One histidine gives this site its character: in plastocyanin, an electron carrier of photosynthesis, it helps hold the copper. The target here is the chloroplast plastocyanin of Tetradesmus obliquus, and the binder is an antibody Fv.

Target: ANVKLGADSGALVFEPATVTIKAGDSVTWTNNAGFPHNIVFDEDAVPAGVNADALSHDDYLNAPGESYTAKFDTAGEYGYFCEPHQGAGMVGKVIVQ

Starting design: VH: EVQLVQSGAEVKKPGASVKVSCKASGYTKKGSSLHWVRQAPGQGLEWIGYIIKKSGFATYRRKFQGRVTMTADTSTSTVYMELSSLRSEDTAVYYCARTNAVRVEDEYWGQGTLVTVSS VL: DVQVTQSPSSLSASVGDRVTITCRSSQSFSDFYAAKYFSWYLHKPGKAPQLLIYEISRQPSGVPDRFSGSGSGTDFTLTISSLQPEDFATYYCQQLASLEVTFGQGTKVEIK

Here is the predicted structure of the unmutated complex.
Amino acid sequence: ANVKLGADSGALVFEPATVTIKAGDSVTWTNNAGFPHNIVFDEDAVPAGVNADALSHDDYLNAPGESYTAKFDTAGEYGYFCEPHQGAGMVGKVIVQ
Amino acid sequence: EVQLVQSGAEVKKPGASVKVSCKASGYTKKGSSLHWVRQAPGQGLEWIGYIIKKSGFATYRRKFQGRVTMTADTSTSTVYMELSSLRSEDTAVYYCARTNAVRVEDEYWGQGTLVTVSS
Amino acid sequence: DVQVTQSPSSLSASVGDRVTITCRSSQSFSDFYAAKYFSWYLHKPGKAPQLLIYEISRQPSGVPDRFSGSGSGTDFTLTISSLQPEDFATYYCQQLASLEVTFGQGTKVEIK
Repeated sequence: ANVKLGADSGALVFEPATVTIKAGDSVTWTNNAGFPHNIVFDEDAVPAGVNADALSHDDYLNAPGESYTAKFDTAGEYGYFCEPHQGAGMVGKVIVQ
Repeated sequence: EVQLVQSGAEVKKPGASVKVSCKASGYTKKGSSLHWVRQAPGQGLEWIGYIIKKSGFATYRRKFQGRVTMTADTSTSTVYMELSSLRSEDTAVYYCARTNAVRVEDEYWGQGTLVTVSS
Repeated sequence: DVQVTQSPSSLSASVGDRVTITCRSSQSFSDFYAAKYFSWYLHKPGKAPQLLIYEISRQPSGVPDRFSGSGSGTDFTLTISSLQPEDFATYYCQQLASLEVTFGQGTKVEIK
């Protein structure tokens, strides 16, 4: 699955905000607009036993087209956000079936 | 449980600056932003801006641009809001509020700090 | 600038009354974004504001069922189905738009 960091309009969002994948699949986030961005998973919003910090990309993505890919093996819901833009509501979810 | 404890009341003259602190007790999760909101006597709530403690990134309402600065000290879990060039209309109770971007219902408010600007 | 106009500015009501407060935003978002960015608060003198409704219609834990929210586009409503003594307070709507948080001017609900 693919997620834009910032919409083409420049809106500070993950686009799409929610993705659904199968266990073992990956998600790729690509820097599109309104950077810098990062991808931080909330430890209280991931399935039990999942290491939120290991899935997170704390370092900023600063250049156009820069990307991060993570693999999801455990079924459940994963809440994440863009740290510099969390006050603007830049929040997303990965649903793993 | 998270509590936000703010610094005490201040009395200032016009043209001065004020720096209000907001300290979190209890451990805070990632995804926190800290907002400042004020209420002048007889007025409604007015948002001033927010800061991300970890990065120091801040955004201010346009009205306050150039007069407000927010900073964070992560070692003490404290955020500061400084408002300069004070006027009588800046007299208000100033609140800090902590929000969580993913778990929106996890919202906490400080007790408020009265700032009085009088000549 | 986003403006949020709240009405009425005040009202008098009795315990048990149904109370409806409305807000209108000067800026419309798609329903997806509007839902994410609209909340209602209760505020009593000497206390910090309290979140009552977020994402237009969702309640935080501990908020009584009598509080409900609805709306779309530019028009949003808070309803108190049966007013209780502890509900006499000032109510604010709040919208996040364009990186700015905007409160309505408030509605003071007073005992009749």

Every structure and verdict below is computed, and none has been checked by experiment. Binder residues are marked VH or VL and numbered sequentially along each chain, while unmarked residues belong to the target. Each round makes its swaps on the running best, at first the starting design, whose position on the target is uncertain.

## Round 1: CDR-H1 and CDR-L1

With no reliable contacts to go on, what does VH G31→H / VL K36→L do?

Prediction: harmless, with no real gain, so the starting design stays. The binder still has no settled placement, leaving no contacts to interpret.

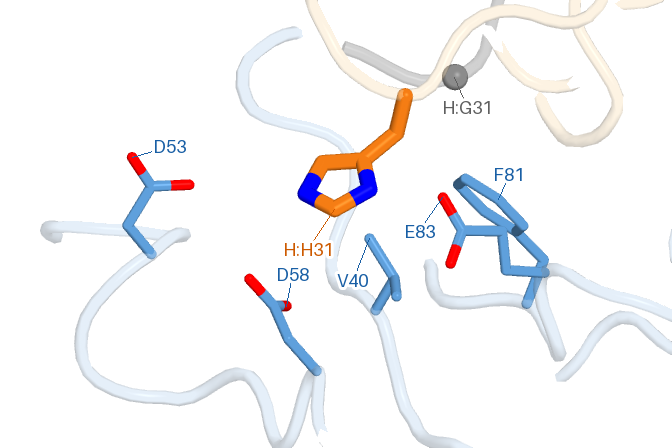
VH G31→H near target V40, F81 and E83, with the old binder overlaid on the new pose, the old residue gray, the new one orange and the target blue. Only one of the repeated predictions is pictured each time, with dashes for its possible hydrogen bonds; the text goes by what most predictions agree on, which may be fewer bonds.

## Round 2: Charges to leucines

VH K53→L / VH D106→L removes a charge each from CDR-H2 and CDR-H3, at positions with no known partners. Does leucine suit them?

Prediction: the pair is harmful and is dropped. The pose remains too uncertain to say why.

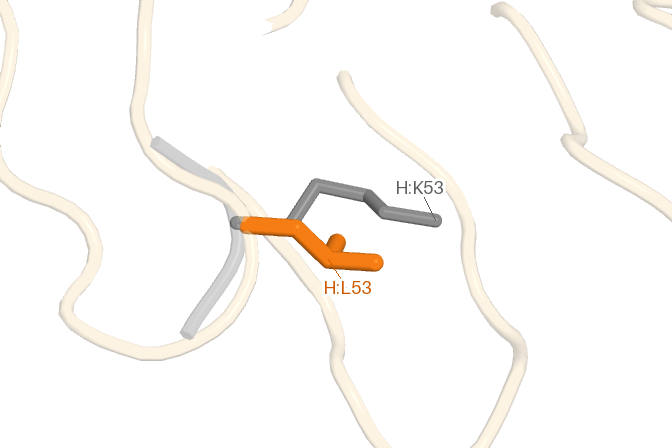
VH K53→L, old binder overlaid on the new pose, with no target residue near enough to draw.

## Round 3: CDR-H3 and CDR-L1

VH V102→L / VL F32→S lengthens one hydrophobic side chain and removes an aromatic ring, again with no known contacts. What follows?

Prediction: helpful, giving a new running best. A pose emerges, with VH L102 lying against the strand residues D42, G79, Y80, F81 and V91. Leucine's extra reach plausibly suits this largely hydrophobic patch. VL S32 makes no lasting contact, though removing the ring may also matter.

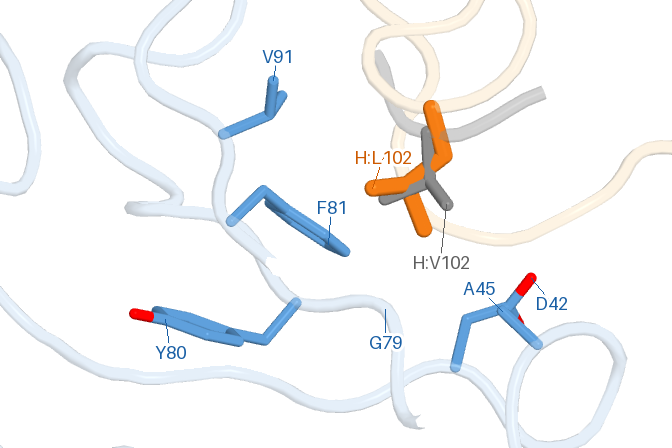
VH V102→L beside target D42, G79, Y80, F81 and V91.

## Round 4: Lysines to arginines

In CDR-H1, VH K30 rests on D42 and forms a salt bridge with D53, while VH K54 in CDR-H2 grazes E83. Can VH K30→R / VH K54→R matter when the charge is unchanged?

Prediction: the swaps are helpful, and both are kept. VH R30 bridges to D58 and E83, lies against V40 and hydrogen-bonds through its backbone to Q86. VH R54 also pairs with E83. Arginine's longer reach and broad charged tip probably suit these acids, though neither swap can be credited alone.

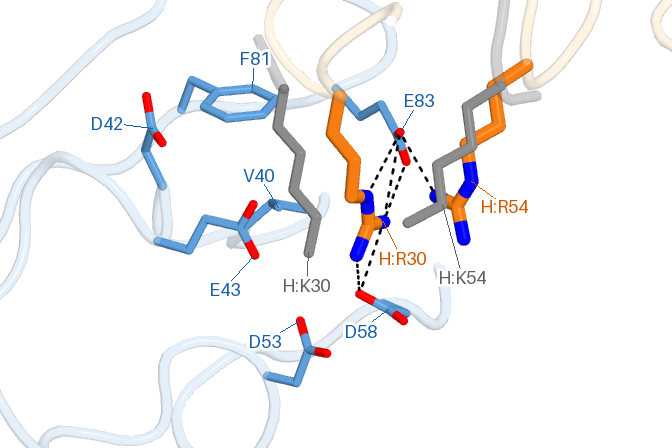
VH K30→R / VH K54→R with target V40, D42, D53, D58 and E83.

## Round 5: CDR-H1 and CDR-H3

VH R30 holds D58 and E83, and VH R103 forms a salt bridge with D42. How does VH R30→T / VH R103→Y fare?

Prediction: harmful, so the arginines stay. The pose shifts, and VH T30 only brushes D44. VH Y103 lies along D42, D44 and A45, hydrogen-bonding to target backbone, but that apparently cannot repay the lost salt bridges.

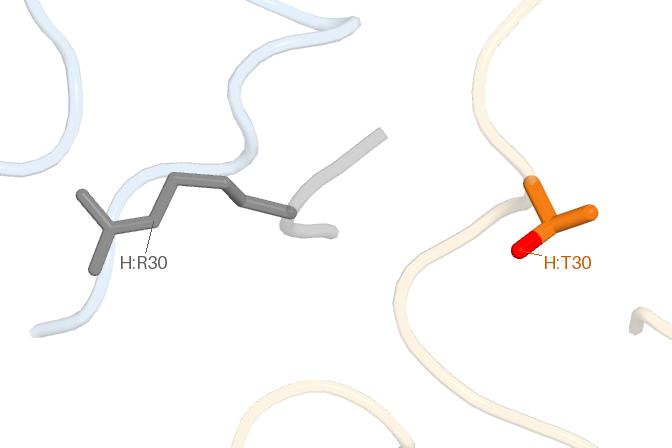
VH R30→T, old binder overlaid on the new pose, with no target residue in drawing range.

## Round 6: Two tyrosines

VH Y50 in CDR-H2 touches G87 and hydrogen-bonds to the P84 backbone. VL Y33 in CDR-L1 touches V13 and hydrogen-bonds to E15. What comes of VH Y50→M / VL Y33→I?

Prediction: this combination is harmful. VH M50 still meets G87, and VL I33 meets V13 and G89. Neither replaces the tyrosine's hydrogen bond, a likely part of the cost.

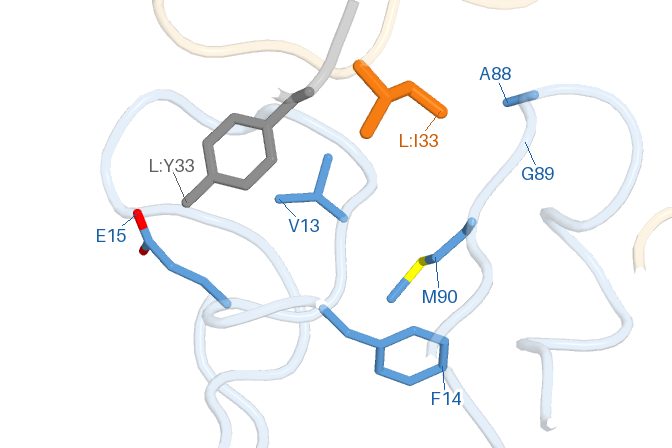
VL Y33→I beside target V13, E15 and G89.

## Round 7: CDR-H1 and CDR-H2

VH G31 skims F81 and Q86, and VH I52 rests on Q86. What does VH G31→Y / VH I52→M do here?

Prediction: very harmful. The binder shifts, putting VH Y31 against D42, E43, A52 and D53, and VH M52 against F81 and E83. VH R30 loses V40 and its bridge to D58. Tyrosine may be too bulky for the earlier arrangement, although methionine could share the blame.

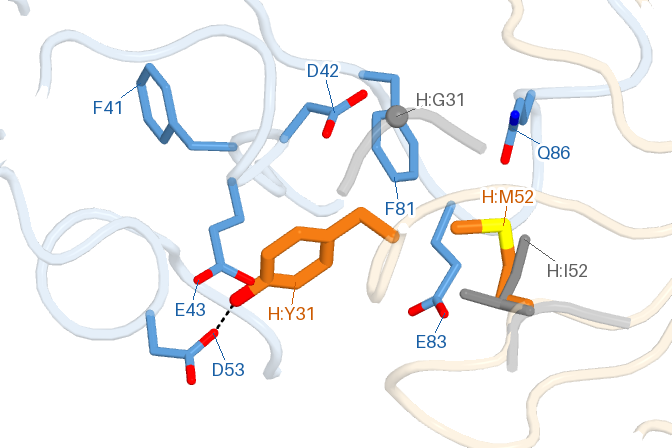
VH G31→Y / VH I52→M near target D42, E43, D53, F81 and E83, old binder overlaid on the new pose.

## Round 8: The CDR-H2 phenylalanine

VH F57 sits against P84, in a target loop. What happens with VH F57→L?

Prediction: the swap is harmless, but is not adopted. Leucine also sits on P84, suggesting that a nonaromatic hydrophobic side chain can cover the proline.

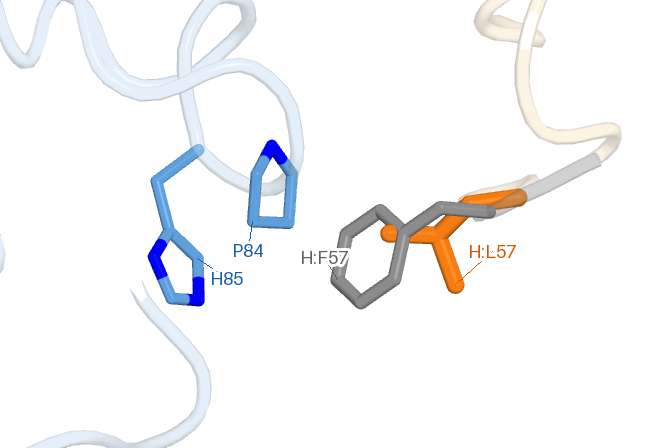
VH F57→L beside target P84 and H85.

## Round 9: Polar residues in CDR-L3

VL L96 leans on A88, which VL S98 only just reaches. How is VL L96→S / VL S98→D received?

Prediction: slightly harmful. VL S96 keeps only a faint contact with A88, while VL D98 meets A11. Thinner hydrophobic packing could explain the dip, as could adding an acid near an already acidic target.

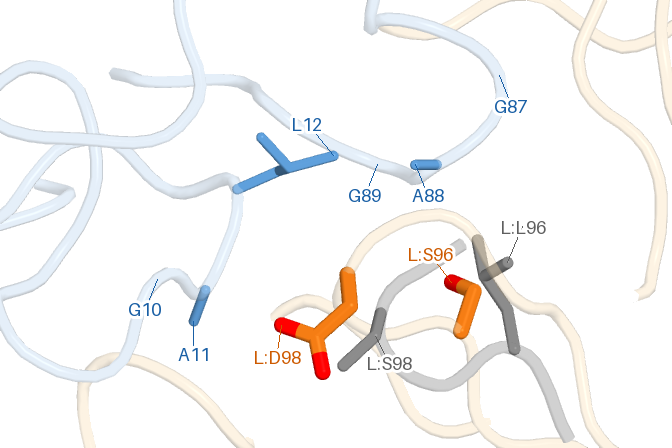
VL L96→S / VL S98→D with target A11, L12, G87 and A88.

## Round 10: Branched side chains

VH A101 in CDR-H3 touches Q86, and VL Y33 engages V13 and E15. What about VH A101→I / VL Y33→V?

Prediction: together they are harmful. VH I101 spreads across F81, Q86, G89 and V91, while VL V33 keeps V13 but loses E15. VH Y50 also trades its hydrogen bond from P84 to G87. Added bulk may unsettle the neighbours, or the missing tyrosine may be the cost.

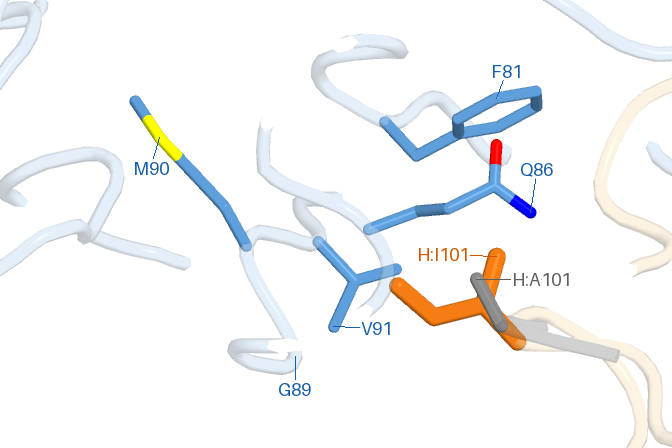
VH A101→I among target F81, Q86, G89 and V91.

## Round 11: Serines in CDR-H1

VH R30 pairs with D58 and E83, and next door VH G31 lightly touches F81 and Q86. Where does VH R30→S / VH G31→S lead?

Prediction: strongly harmful. The binder can no longer be placed with confidence. Serine cannot supply arginine's salt bridges, which is a plausible cause, but this round does not separate the swaps.

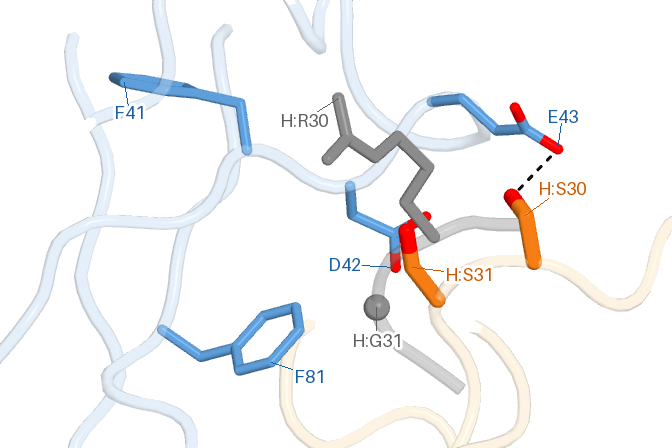
VH R30→S / VH G31→S near target F41, D42, E43 and F81, old binder overlaid on the new pose.

## Round 12: Smaller residues in CDR-H2

VH Y50 engages G87 and the P84 backbone, and VH I52 lies on Q86. What is the effect of VH Y50→L / VH I52→A?

Prediction: the trimming is harmful. VH A52 still reaches Q86, but VL-facing contacts aside, VH L50 scarcely meets G87 and cannot hydrogen-bond to P84 through its side chain. VH R54 moves from E83 to D58. As in round 6, losing the tyrosine's hydroxyl may contribute.

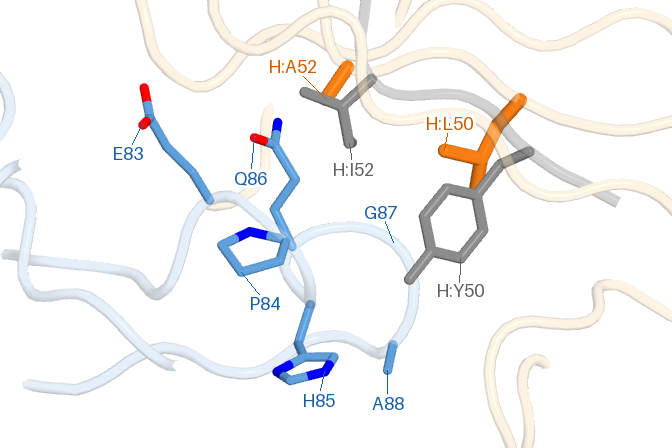
VH Y50→L / VH I52→A along target E83, P84, Q86 and G87.

## Round 13: An arginine and a leucine

VH R30 bridges to D58 and E83, while VH L102 covers the strand patch around F81 and V91. How does the design respond to VH R30→V / VH L102→S?

Prediction: harmful by a wide margin. No dependable pose remains, probably because charge pairing and hydrophobic packing are removed together.

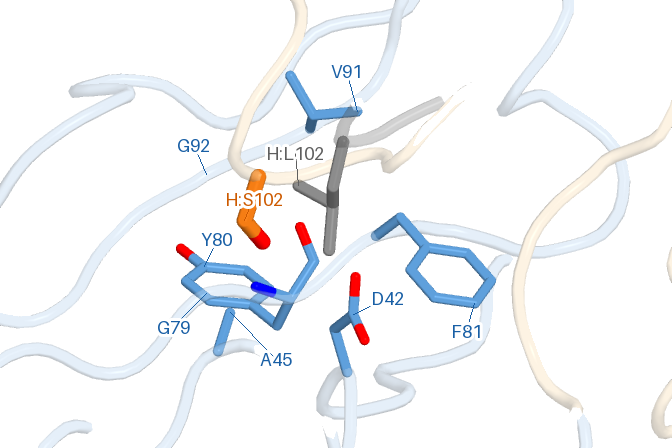
VH L102→S with target D42, G79, Y80, F81 and V91.

## Round 14: Threonine and asparagine

VH R30 reaches V40, D58, E83 and Q86, and VL Y33 reaches V13 and E15. What does VH R30→T / VL Y33→N bring?

Prediction: these swaps are harmful, leaving the round 4 design as the running best. VH T30 touches F81 and hydrogen-bonds to E43, VL N33 grazes A17, and VH K29 loses its salt bridge with D44. The short neutral residues seem a poor exchange for the charge and the ring.

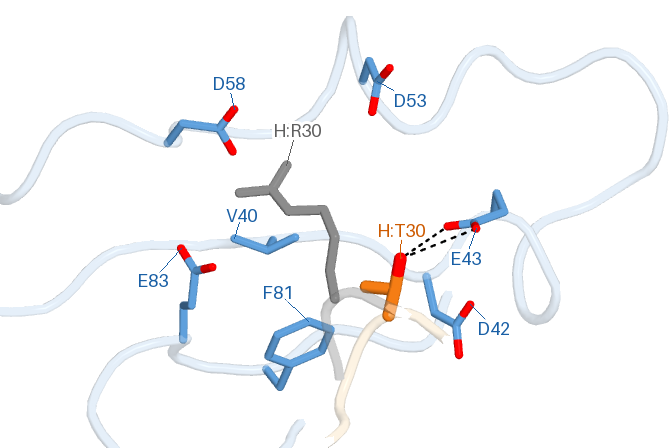
VH R30→T with target E43, D58, F81 and E83.

## Round 15: A CDR-H1 glycine

VH G31 makes only glancing contact with F81 and Q86. What does VH G31→S do alone?

Prediction: it is helpful, and joins the running best. VH S31 settles against F81, VH S33 gains a hydrogen bond to the G87 backbone, and VH I52 reaches E83, though VH Y27 loses its bond to E43. A small side chain seems to fill a gap without displacing the binder. This also points to the loss of VH R30 as the trouble in round 11.

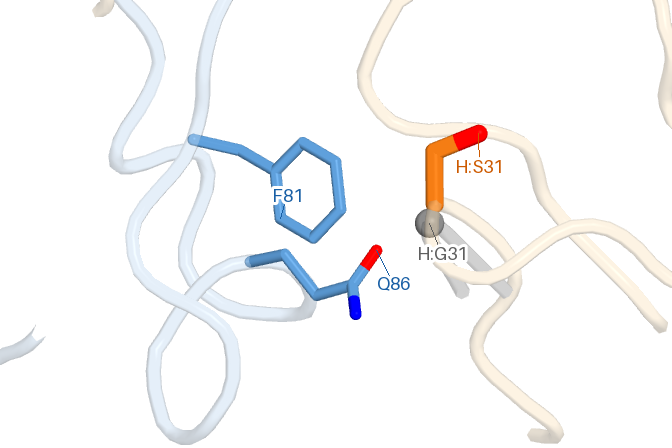
VH G31→S beside target F81 and Q86.

## Round 16: CDR-H2 and CDR-L3

VH F57 now covers both P84 and H85, and VL S98 brushes A11. How does VH F57→L / VL S98→D turn out?

Prediction: harmful, and neither swap is kept. VH L57 retains P84 but loses H85, and VL D98 hardly reaches A11 and A88. Since leucine was harmless in round 8, the aspartate is a suspect, but the ring may matter more now that it touches H85.

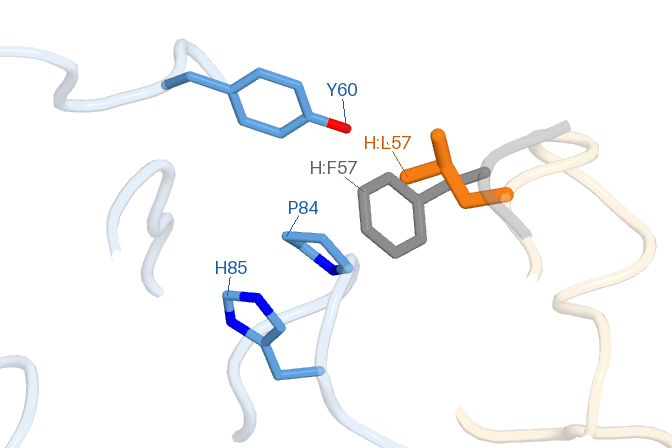
VH F57→L with target Y60, P84 and H85.

## Round 17: A threonine and a lysine

Neither VH T99 in CDR-H3 nor VL K36 in CDR-L1 keeps contact with the target. What does VH T99→N / VL K36→R change?

Prediction: the pair is harmless, and the running best stands. The new residues also stay off the target, and small gains and losses elsewhere appear to cancel.

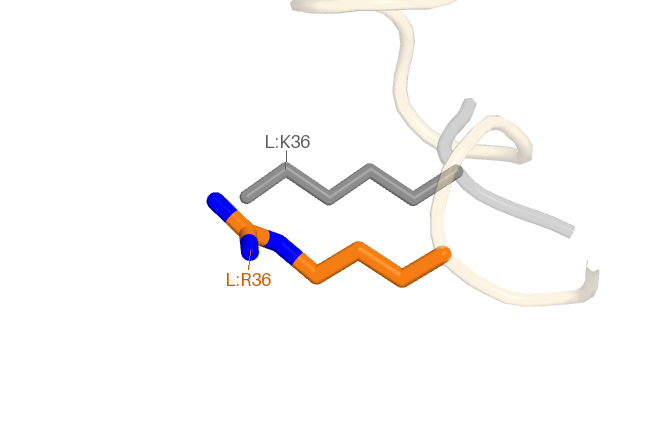
VL K36→R, with no target residue close enough to show.

## Round 18: Alanine in CDR-H3

VH A101 rests against Q86, in a target helix. How does VH A101→L fit?

Prediction: leucine is harmful here. It contacts V91 in place of Q86, while VH I52 and VH R54 lose E83 and VH S33 loses its bond to G87. Together with round 10, this suggests there is little room for a large side chain.

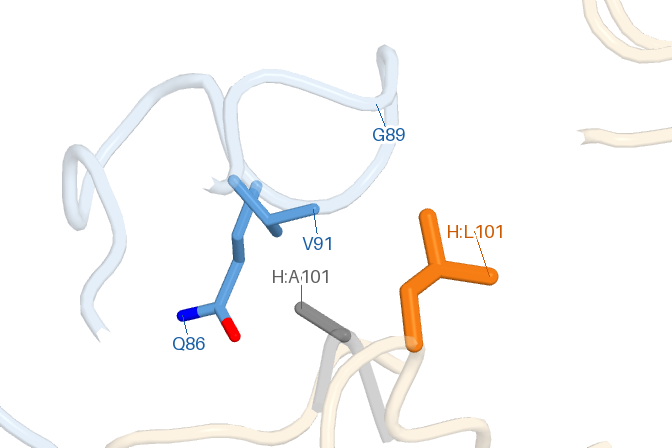
VH A101→L beside target Q86, G89 and V91.

## Round 19: A lysine and a tyrosine

VH K29 in CDR-H1 forms a salt bridge with D44, and VL Y33 now lies on A17 and V91. What results from VH K29→S / VL Y33→N?

Prediction: a harmful pair, which is set aside. VH S29 has no stable partner, and VL N33 moves to V13 and hydrogen-bonds to the F14 backbone. The lost salt bridge, the lost ring packing or both could be responsible.

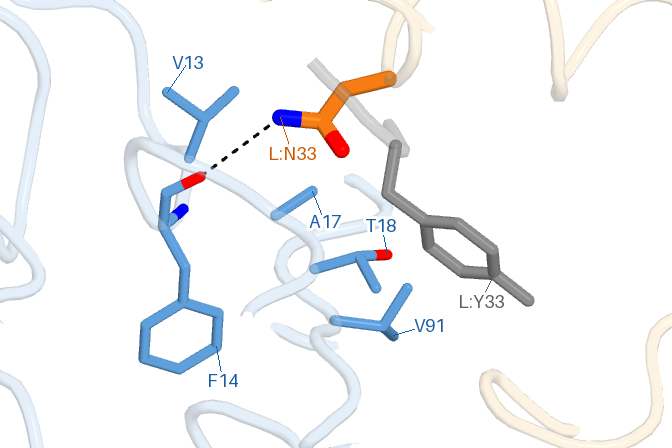
VL Y33→N with target V13, F14, A17 and V91.

## What this target wants

The best design overall comes from round 15 and carries VH K30→R / VH G31→S / VH K54→R / VH V102→L / VL F32→S. It is predicted to be far better than the start, with moderate confidence in its modelled interface.

Final design: VH: EVQLVQSGAEVKKPGASVKVSCKASGYTKRSSSLHWVRQAPGQGLEWIGYIIKRSGFATYRRKFQGRVTMTADTSTSTVYMELSSLRSEDTAVYYCARTNALRVEDEYWGQGTLVTVSS VL: DVQVTQSPSSLSASVGDRVTITCRSSQSFSDSYAAKYFSWYLHKPGKAPQLLIYEISRQPSGVPDRFSGSGSGTDFTLTISSLQPEDFATYYCQQLASLEVTFGQGTKVEIK

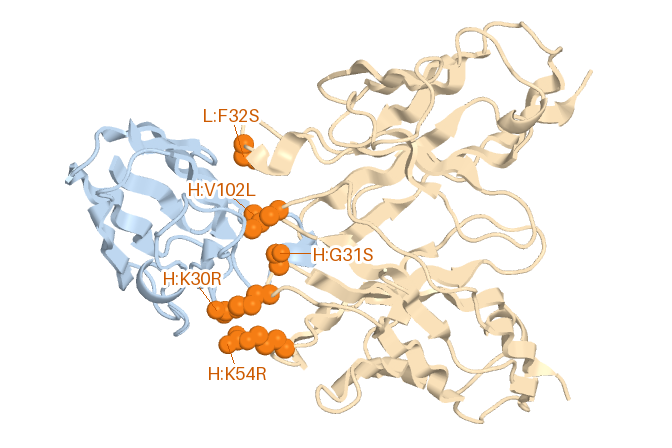
The final complex, with the target pale blue, the binder pale orange and the side chains that differ from the start as orange spheres.

The predictions favor positive charge facing the target's acidic loops: arginine at VH 30 for D58 and E83, supported by VH R54 at E83 and VH K29 at D44. They also favor hydrophobic cover for the strands around F81 and V91, supplied by VH L102.

Near F81 and Q86, small side chains do best, with serine at VH 31 and alanine at VH 101. Single swaps support both choices, whereas most other preferences are inferred from pairs. Tyrosine is favored at VH 50, where it hydrogen-bonds to the P84 backbone, and at VL 33, over A17 and V91. Hydrophobic residues at VH 52, VH 57 and VL 96 cover the stretch from E83 to A88.

The predictions argue against replacing VH R30 with a short neutral residue, putting bulk at VH 31 or VH 101, giving up those tyrosines and, more tentatively, placing an acid at VL 98. A larger side chain that touches more of the target can still be predicted to do harm when its neighbours lose their partners.